User: The target is Competence protein J (ComJ) from Luteibacter.

Target sequence: MREIFSIDVSHRQLAVFSPDLENPFNVWTDEAFRVGYSWRPESCSFASDEDGAHQVDVIVDDAFPEPAQDAVRSIEVLLDISSIAELEVASISESRVLPLRAGRYRVRSEYIPAATVALPRFVLALAPLLKPAH

Starting minibinder sequence: SELLKRFRKAVDMAQYLKYEFEAMLEDPDPPSPETRDILIEWFFKLQGYFRRWADEIPDADPEDRPEILRLKEEVLDLFDEIEEILRQ

Modelled complex:
């Protein structure tokens, strides 16, 4: 699966979680601000360099694609997708909900800053931690 | 609706901010001044978004409007609590 969309980022973060999660926003400690993400098993927020429109590229496959050459940050976490089998990609002001099989995923978030004619981007790669049965 | 989702997120973010500001009063090892300033900025930004979203309530789906109005009151209560905390 590959989905490309735009989200208006607010509060310089983009979060990923299952839509049934209560209080999906994570604590932002000094360390979280320093490393650029705040994580728990059900929800991860990734820092952006700016507010405003961002392109978001969500790629779900058995393996991660080749890394983006122009990413200034690359963060890998584990994320649990609940039994409702949906992924929400959200800022405070906007969200997109995508179908995603329940289970544990490796997630790689890459941040690519704006260029002259390109929005800043998140590339979110998700790969199941355990390969699906045949 | 999108507006209903925004008010739900506003409650969640306001609850998070309240938790953080309460913790700063009581934590023997509080976050840095820089982190505190960012969270205060986030509170002011949330208030700005909330005002714009509240202006959209007359155009909301009638089925959603009762829940949106309930959530609006919850957010206003949380904002009042946060403001009281920040005065200390």
């Amino acid at each position: 699966m590959r989905e490309i969309f735009s989200i208006d980022v607010s509060h310089r973060q983009l979060a990923v979680f299952s839509p049934d999660l209560e209080n999906p926003f994570n604590v932002w400690t000094d360390e979280a601000f320093r490393v650029g993400y705040s994580w728990r098993p059900e929800s991860c927020s990734f820092a952006s360099d700016e507010d405003g429109a961002h392109q978001v590229d969500v790629i779900v496959d058995d393996a991660f694609p080749e890394p983006a050459q122009d990413a200034v940050r690359s963060i890998e976490v584990l994320l649990d997708i609940s039994s409702i089998a949906e992924l929400e990609v959200a800022s405070i002001s906007e969200s997109r909900v995508l179908p995603l099989r329940a289970g544990r995923y490796r997630v790689r978030s890459e941040y690519i800053p704006a260029a002259t004619v390109a929005l800043p981007r998140f590339v979110l790669a998700l790969a199941p931690l355990l390969k699906p049965a045949h | 609706s999108e507006l209903l989702k925004r008010f739900r997120k506003a409650v969640d973010m306001a609850q998070y901010l309240k938790y953080e500001f309460e913790a700063m009063l009581e934590d023997p090892d509080p976050p840095s001044p820089e982190t505190r300033d960012i969270l205060i900025e986030w509170f002011f930004k949330l208030q700005g978004y909330f005002r714009r979203w509240a202006d959209e309530i007359p155009d909301a789906d009638p089925e959603d409007r009762p829940e949106i109005l309930r959530l609006k009151e919850e957010v206003l209560d949380l904002f009042d609590e946060i403001e009281e905390i920040l005065r200390q």

Advisor: All structures and binding effects here are computed predictions that only experiments could confirm.

User: The first trial is E2W, in the binder's first helix. E2 only grazes target S93. What happens?

Advisor: The variant is predicted to bind worse than the start, which remains the working design. No reliable pose emerges, so the cause is unclear, though a bulky aromatic ring may be ill suited to this peripheral position.

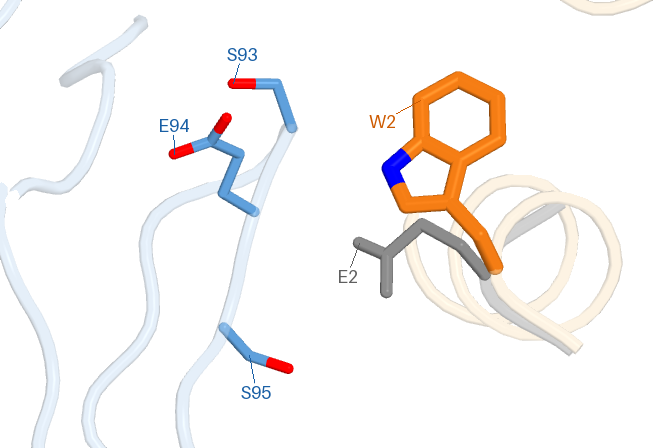
E2W overlaid on the earlier pose near target S93, E94 and S95, with the old side chain gray, the new one orange and target residues blue. Each close-up shows one of several predicted models, with close polar atoms joined by dashes; the text counts only contacts that most of the models share.

User: What about W42D in helix 2? W42 lies against target H11, W28 and F33, and its backbone hydrogen-bonds to that histidine.

Advisor: Predicted affinity is lower, and the binder cannot be placed with confidence. A small, charged aspartate probably cannot replace the broad surface that tryptophan offers this aromatic cluster.

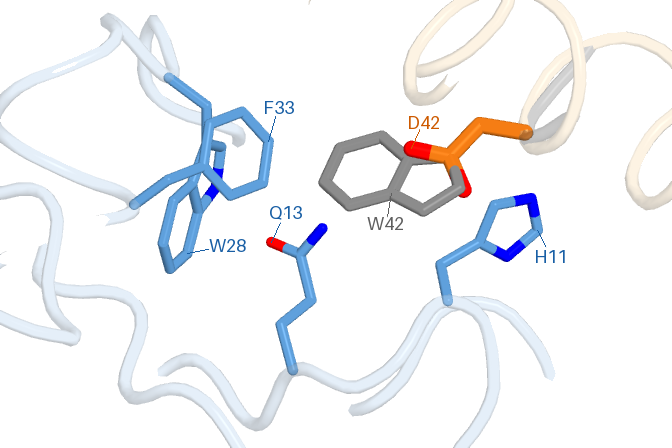
W42D overlaid on the earlier pose, with target H11, Q13, W28 and F33.

User: L46, also in helix 2, brushes target H11 and I92. How does L46F fare?

Advisor: It is inferior by the score. The complex is too uncertain to assign contacts, but a rigid ring may fit poorly where leucine sits.

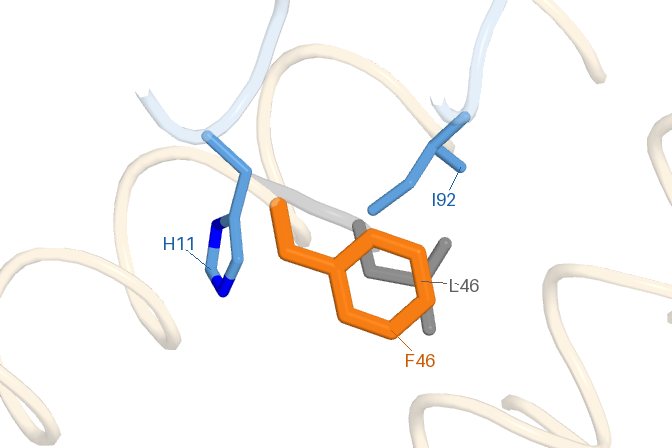
L46F beside target H11 and I92.

User: T35 in helix 2 hydrogen-bonds to target D30 and rests on target F33. What does T35Y do?

Advisor: It is expected to give a weaker binder, with no dependable pose. Tyrosine keeps a hydroxyl but holds it much farther from the backbone, plausibly too far to reproduce threonine's bond.

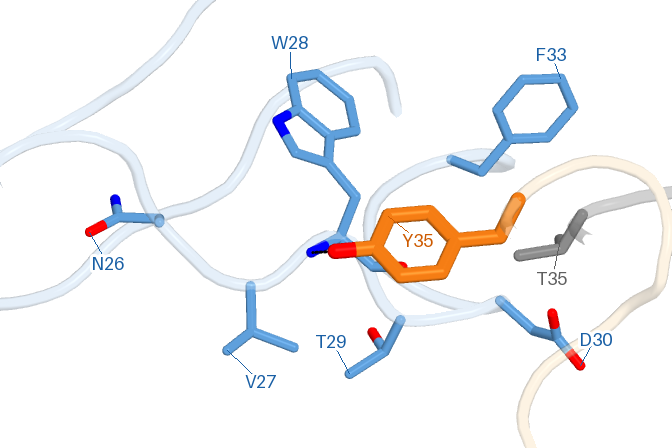
T35Y with target W28, T29, D30 and F33.

User: And Y49F? This helix 2 tyrosine sits against target S10 and H11.

Advisor: The variant is predicted to bind more weakly, and its placement is uncertain. Only a hydroxyl is removed, which suggests that the group matters, although the contacts do not show why.

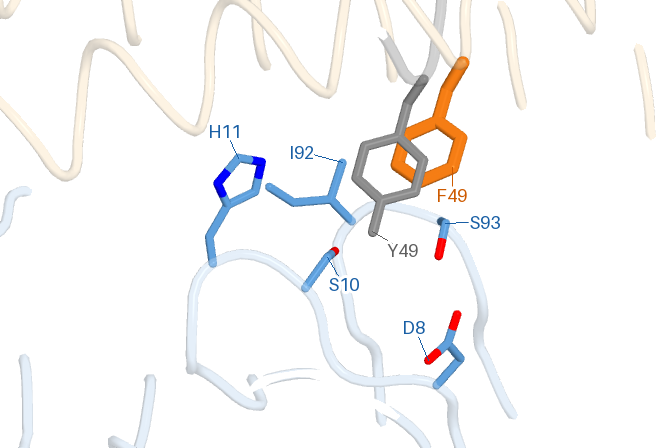
Y49F near target S10, H11 and I92.

User: I38 in helix 2 leans on target F33. What comes of I38Y?

Advisor: Predicted affinity is about the same, so the start is still the working design. The tyrosine contacts target H11, R12, W28 and F33, with hydrogen bonds to target H11 and Q13. Helix 1 gains some contacts too, but binder R6, K9 and W42 lose theirs with target S93, I92 and W28, respectively. The gains and losses may cancel.

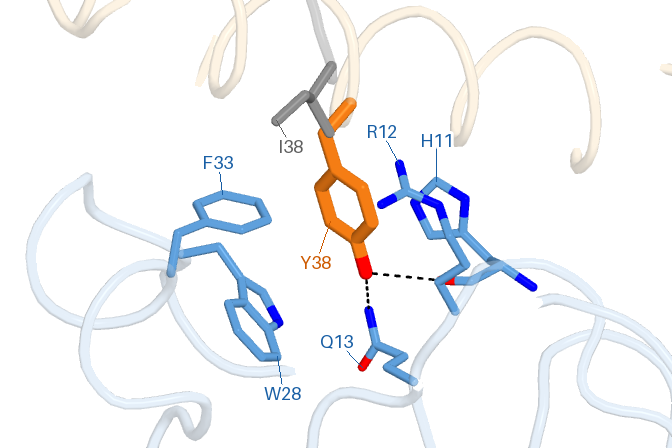
I38Y among target H11, R12, Q13, W28 and F33.

User: K9 in helix 1 forms a salt bridge with target E88 and lies along target I92. What about K9S?

Advisor: It is predicted to bind worse, and no clear binding mode emerges. Serine has neither the charge nor the long hydrocarbon stem of lysine, so it probably gives up both interactions.

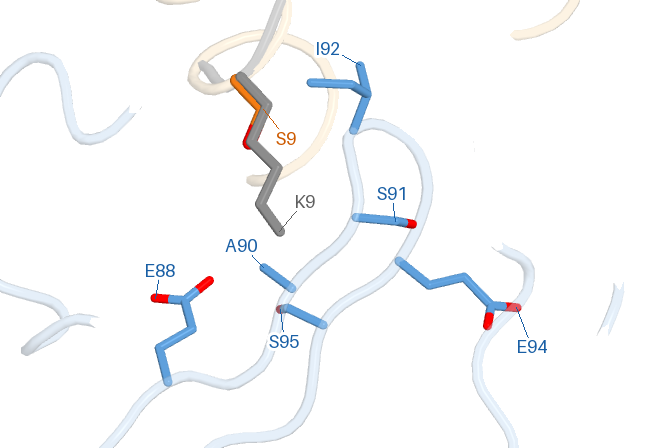
K9S overlaid on the earlier pose, near target E88 and I92.

User: R6 in helix 1 hydrogen-bonds to the backbone of target S93. How does R6K compare?

Advisor: Predicted affinity is lower, with no trustworthy pose. Since the charge is preserved, arginine's reach or hydrogen-bonding geometry may be what counts.

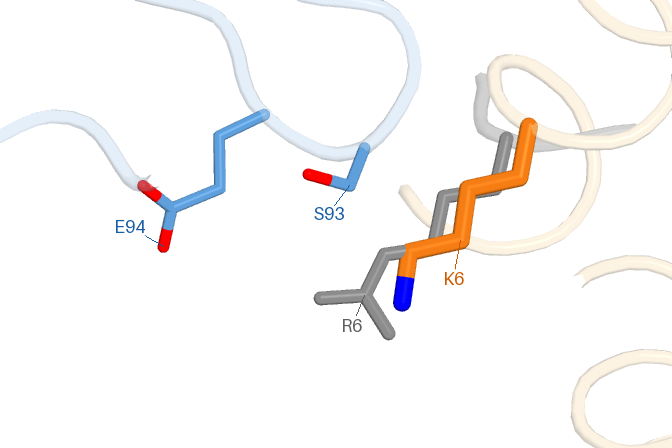
R6K beside target S93 and E94.

User: What of K45Y, where the helix 2 lysine makes a salt bridge with target D51?

Advisor: This variant is inferior by the score. Its contacts cannot be read reliably, but losing the charge that pairs with the aspartate is a likely cost.

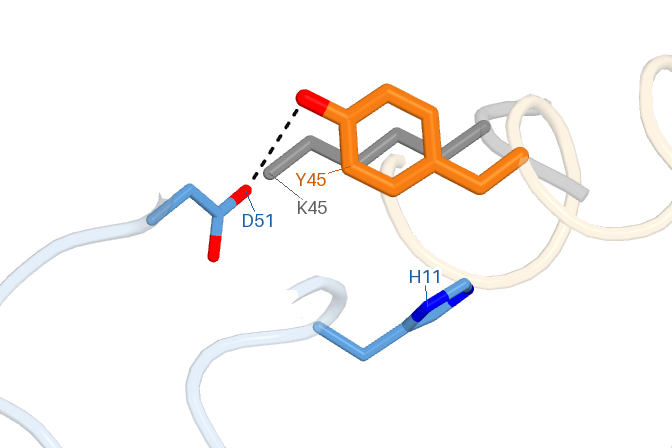
K45Y with target H11 and D51.

User: Returning to binder E2 and its faint contact with target S93, what does E2L do?

Advisor: It is expected to give a weaker binder, and the pose is unresolved. Both hydrophobic replacements fare worse, perhaps because glutamate suits the start of a helix. The interface contacts offer no explanation.

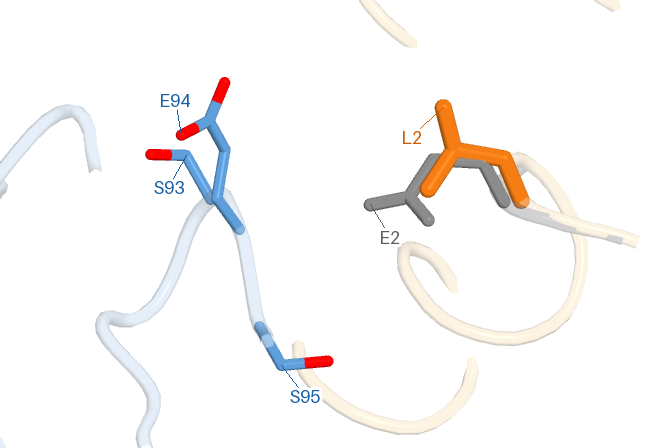
E2L overlaid on the earlier pose, near target S93, E94 and S95.

User: M13 in helix 1 touches target I92. What happens with M13Q?

Advisor: It is predicted to bind more weakly, leaving the working design unchanged. There is no convincing pose, but a polar amide is probably a poor partner for the isoleucine.

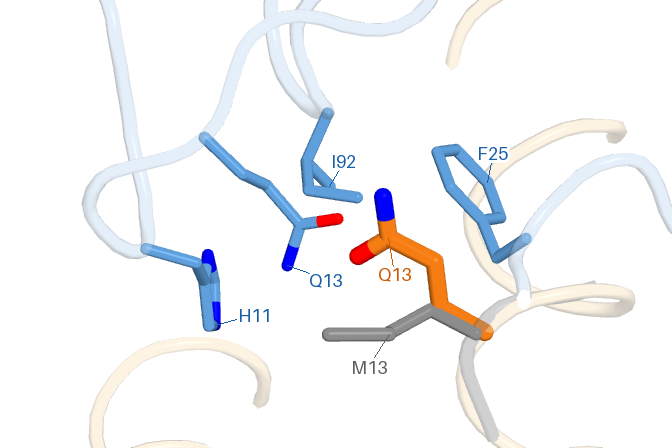
M13Q overlaid on the earlier pose, with target H11, Q13, F25 and I92.

User: And M13F, replacing that same methionine against target I92?

Advisor: Predicted affinity is far higher, and M13F enters the working design. The ring keeps the contact with target I92 and also reaches target H11 and F25. Nearby, binder Y16 gains contact with target F25, and the backbone of binder D12 hydrogen-bonds to target N23. Binder E20 takes over from Y16 in bonding to the backbone of target W28. Given the glutamine result, this site seems to favor a nonpolar side chain broad enough to span it.

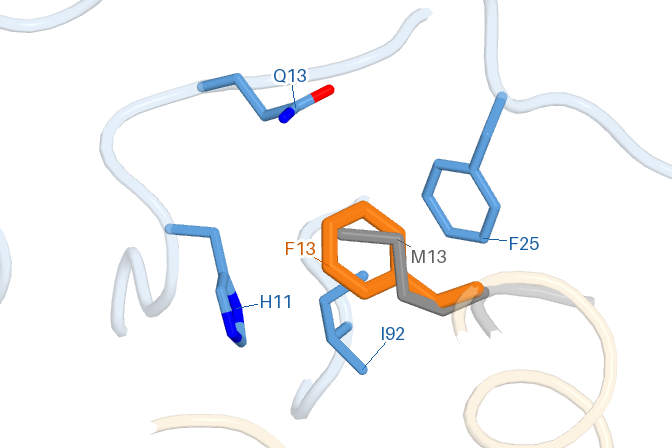
M13F among target H11, Q13, F25 and I92.

User: On that background, what does P31Y do? P31 sits in the binder's loop between helices 1 and 2, hardly touching target D30.

Advisor: The variant is predicted to bind far more tightly, so the working design now carries M13F and P31Y. The tyrosine rests on target T29, as does neighboring binder P30. Binder K9 also gains contact with target F25, and binder E20 with target W28. The added surface may help, as may freeing the loop from proline's constraint, and this trial cannot separate the two.

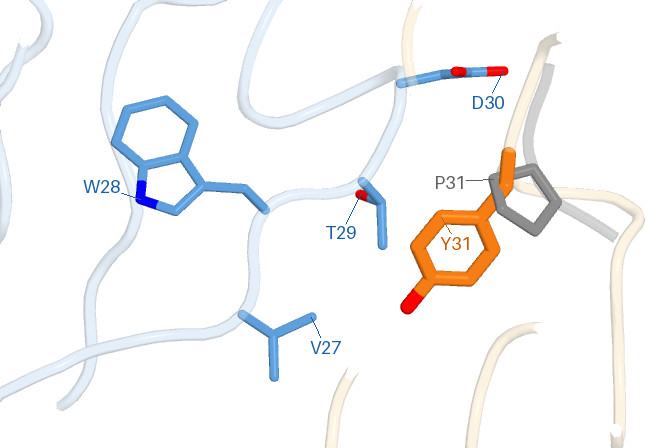
P31Y alongside target V27, W28, T29 and D30.

User: Binder K9 now touches target F25 and I92 while pairing with target E88. What about K9H?

Advisor: It is predicted to bind far worse than the working design. Histidine still touches target I92 and hydrogen-bonds to the backbone of target S91 and I92, but loses the salt bridge and the phenylalanine contact. Binder K5 picks up target E88 and binder Q15 bonds to target N23, apparently without compensating. As with serine, lysine's combination of length and charge seems to be missed.

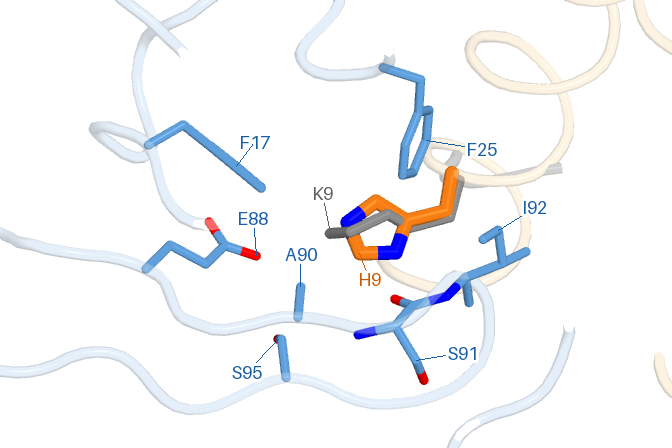
K9H with target F25, E88, S91 and I92.

User: S32 in the binder's loop hydrogen-bonds to target D30 through both backbone and side chain. How does S32K fare?

Advisor: Predicted affinity is much lower, so serine stays. Lysine keeps the backbone bond and lies against the aspartate, but the side-chain bond disappears and no salt bridge replaces it. A short, well-placed hydroxyl appears to be worth more here than an opposite charge.

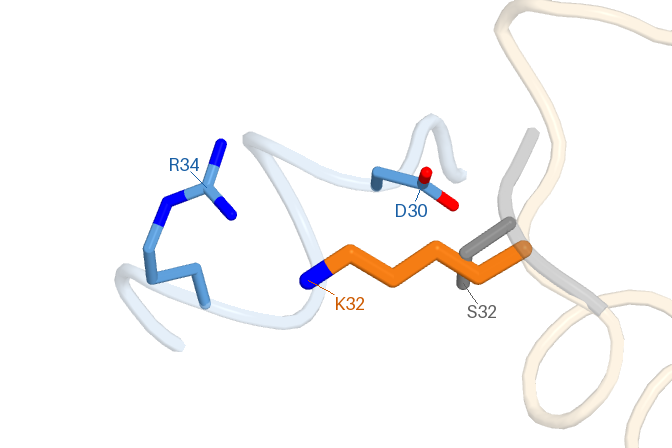
S32K near target D30 and R34.

User: D12 in helix 1 contacts target N23, P24 and F25, with a backbone hydrogen bond to the asparagine. What does D12S do?

Advisor: It is about level by the score and is not kept. Serine retains the backbone bond and the contact with target F25, suggesting that the rest of aspartate's packing adds little.

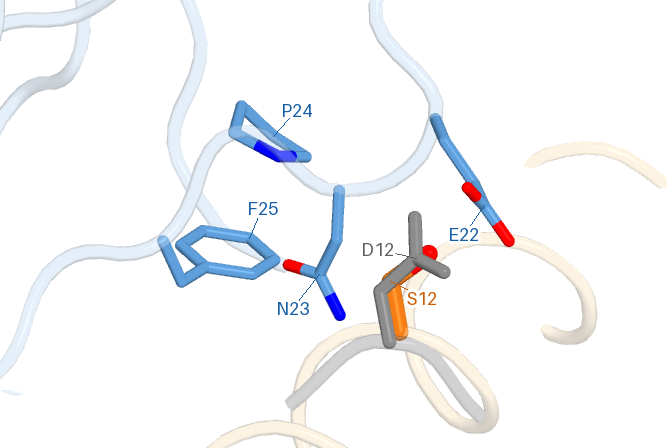
D12S beside target E22, N23, P24 and F25.

User: And Q15K, where the helix 1 glutamine only skims target N23?

Advisor: It is expected to bind about equally well, so the working design stands. Lysine makes the same marginal contact, probably too slight for the added charge to matter.

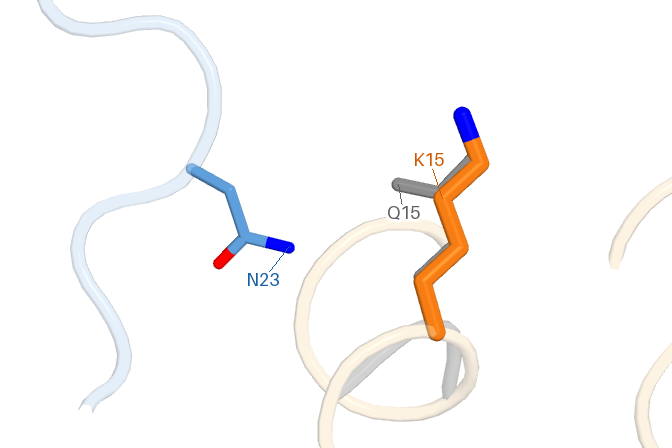
Q15K near target N23.

User: A10 in helix 1 has no consistent contact with the target. What comes of A10L?

Advisor: Predicted affinity is essentially unchanged, and the change is not carried forward. Leucine finds no steady partner on the target either, which likely explains the result. Binder R6 loses its packing against target S93 at no evident cost.

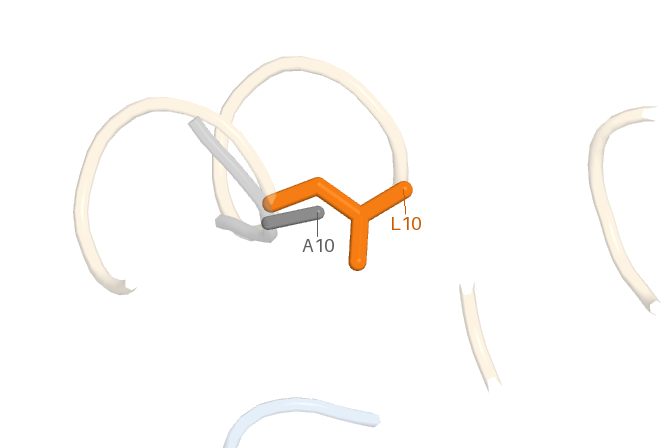
A10L, with no target residue close enough to be drawn.

User: Which design is best overall?

Advisor: It is the working design with M13F and P31Y, which has a confidently modelled interface and is predicted to bind far better than the start.

Final sequence: SELLKRFRKAVDFAQYLKYEFEAMLEDPDPYSPETRDILIEWFFKLQGYFRRWADEIPDADPEDRPEILRLKEEVLDLFDEIEEILRQ

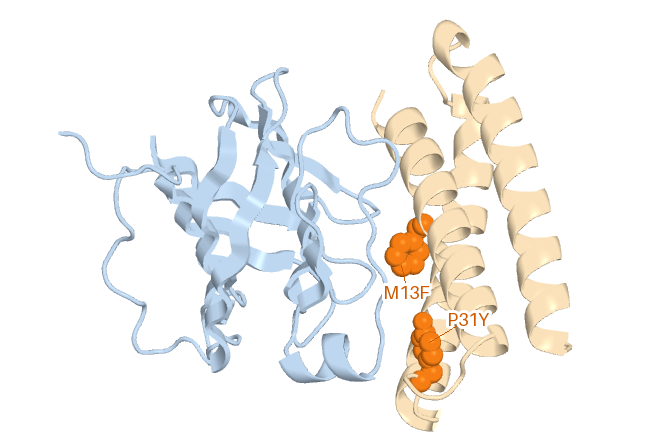
The final complex, with the target pale blue, the binder pale orange and the M13F and P31Y side chains as orange spheres.

User: What does this target want from a binder?

Advisor: The predictions favor aromatic packing supported by specific polar contacts. On the binder, F13 spans target H11, F25 and I92, while W42 covers target H11, W28 and F33. Binder Y31 meets target T29, and binder Y49 meets target S10 and H11. Binder Y16, Y19 and E20 line the target's loop from F25 to W28, though no trial varies them.

Among polar residues, the predictions favor lysines at binder positions 9 and 45 for target E88 and D51, arginine at 6 for the backbone of target S93, and small hydroxyl side chains at 32 and 35 for target D30. Binder positions 10, 12, 15 and 38 tolerate the replacements tried, without predicted gain.

They argue against polar replacements at binder positions 13 and 42, hydrophobic ones at 2, extra bulk at 32, 35 and 46, and giving up either lysine's salt bridge. Even conservative changes such as R6K and Y49F can lower predicted affinity, and extra contacts need not raise it when established ones are lost.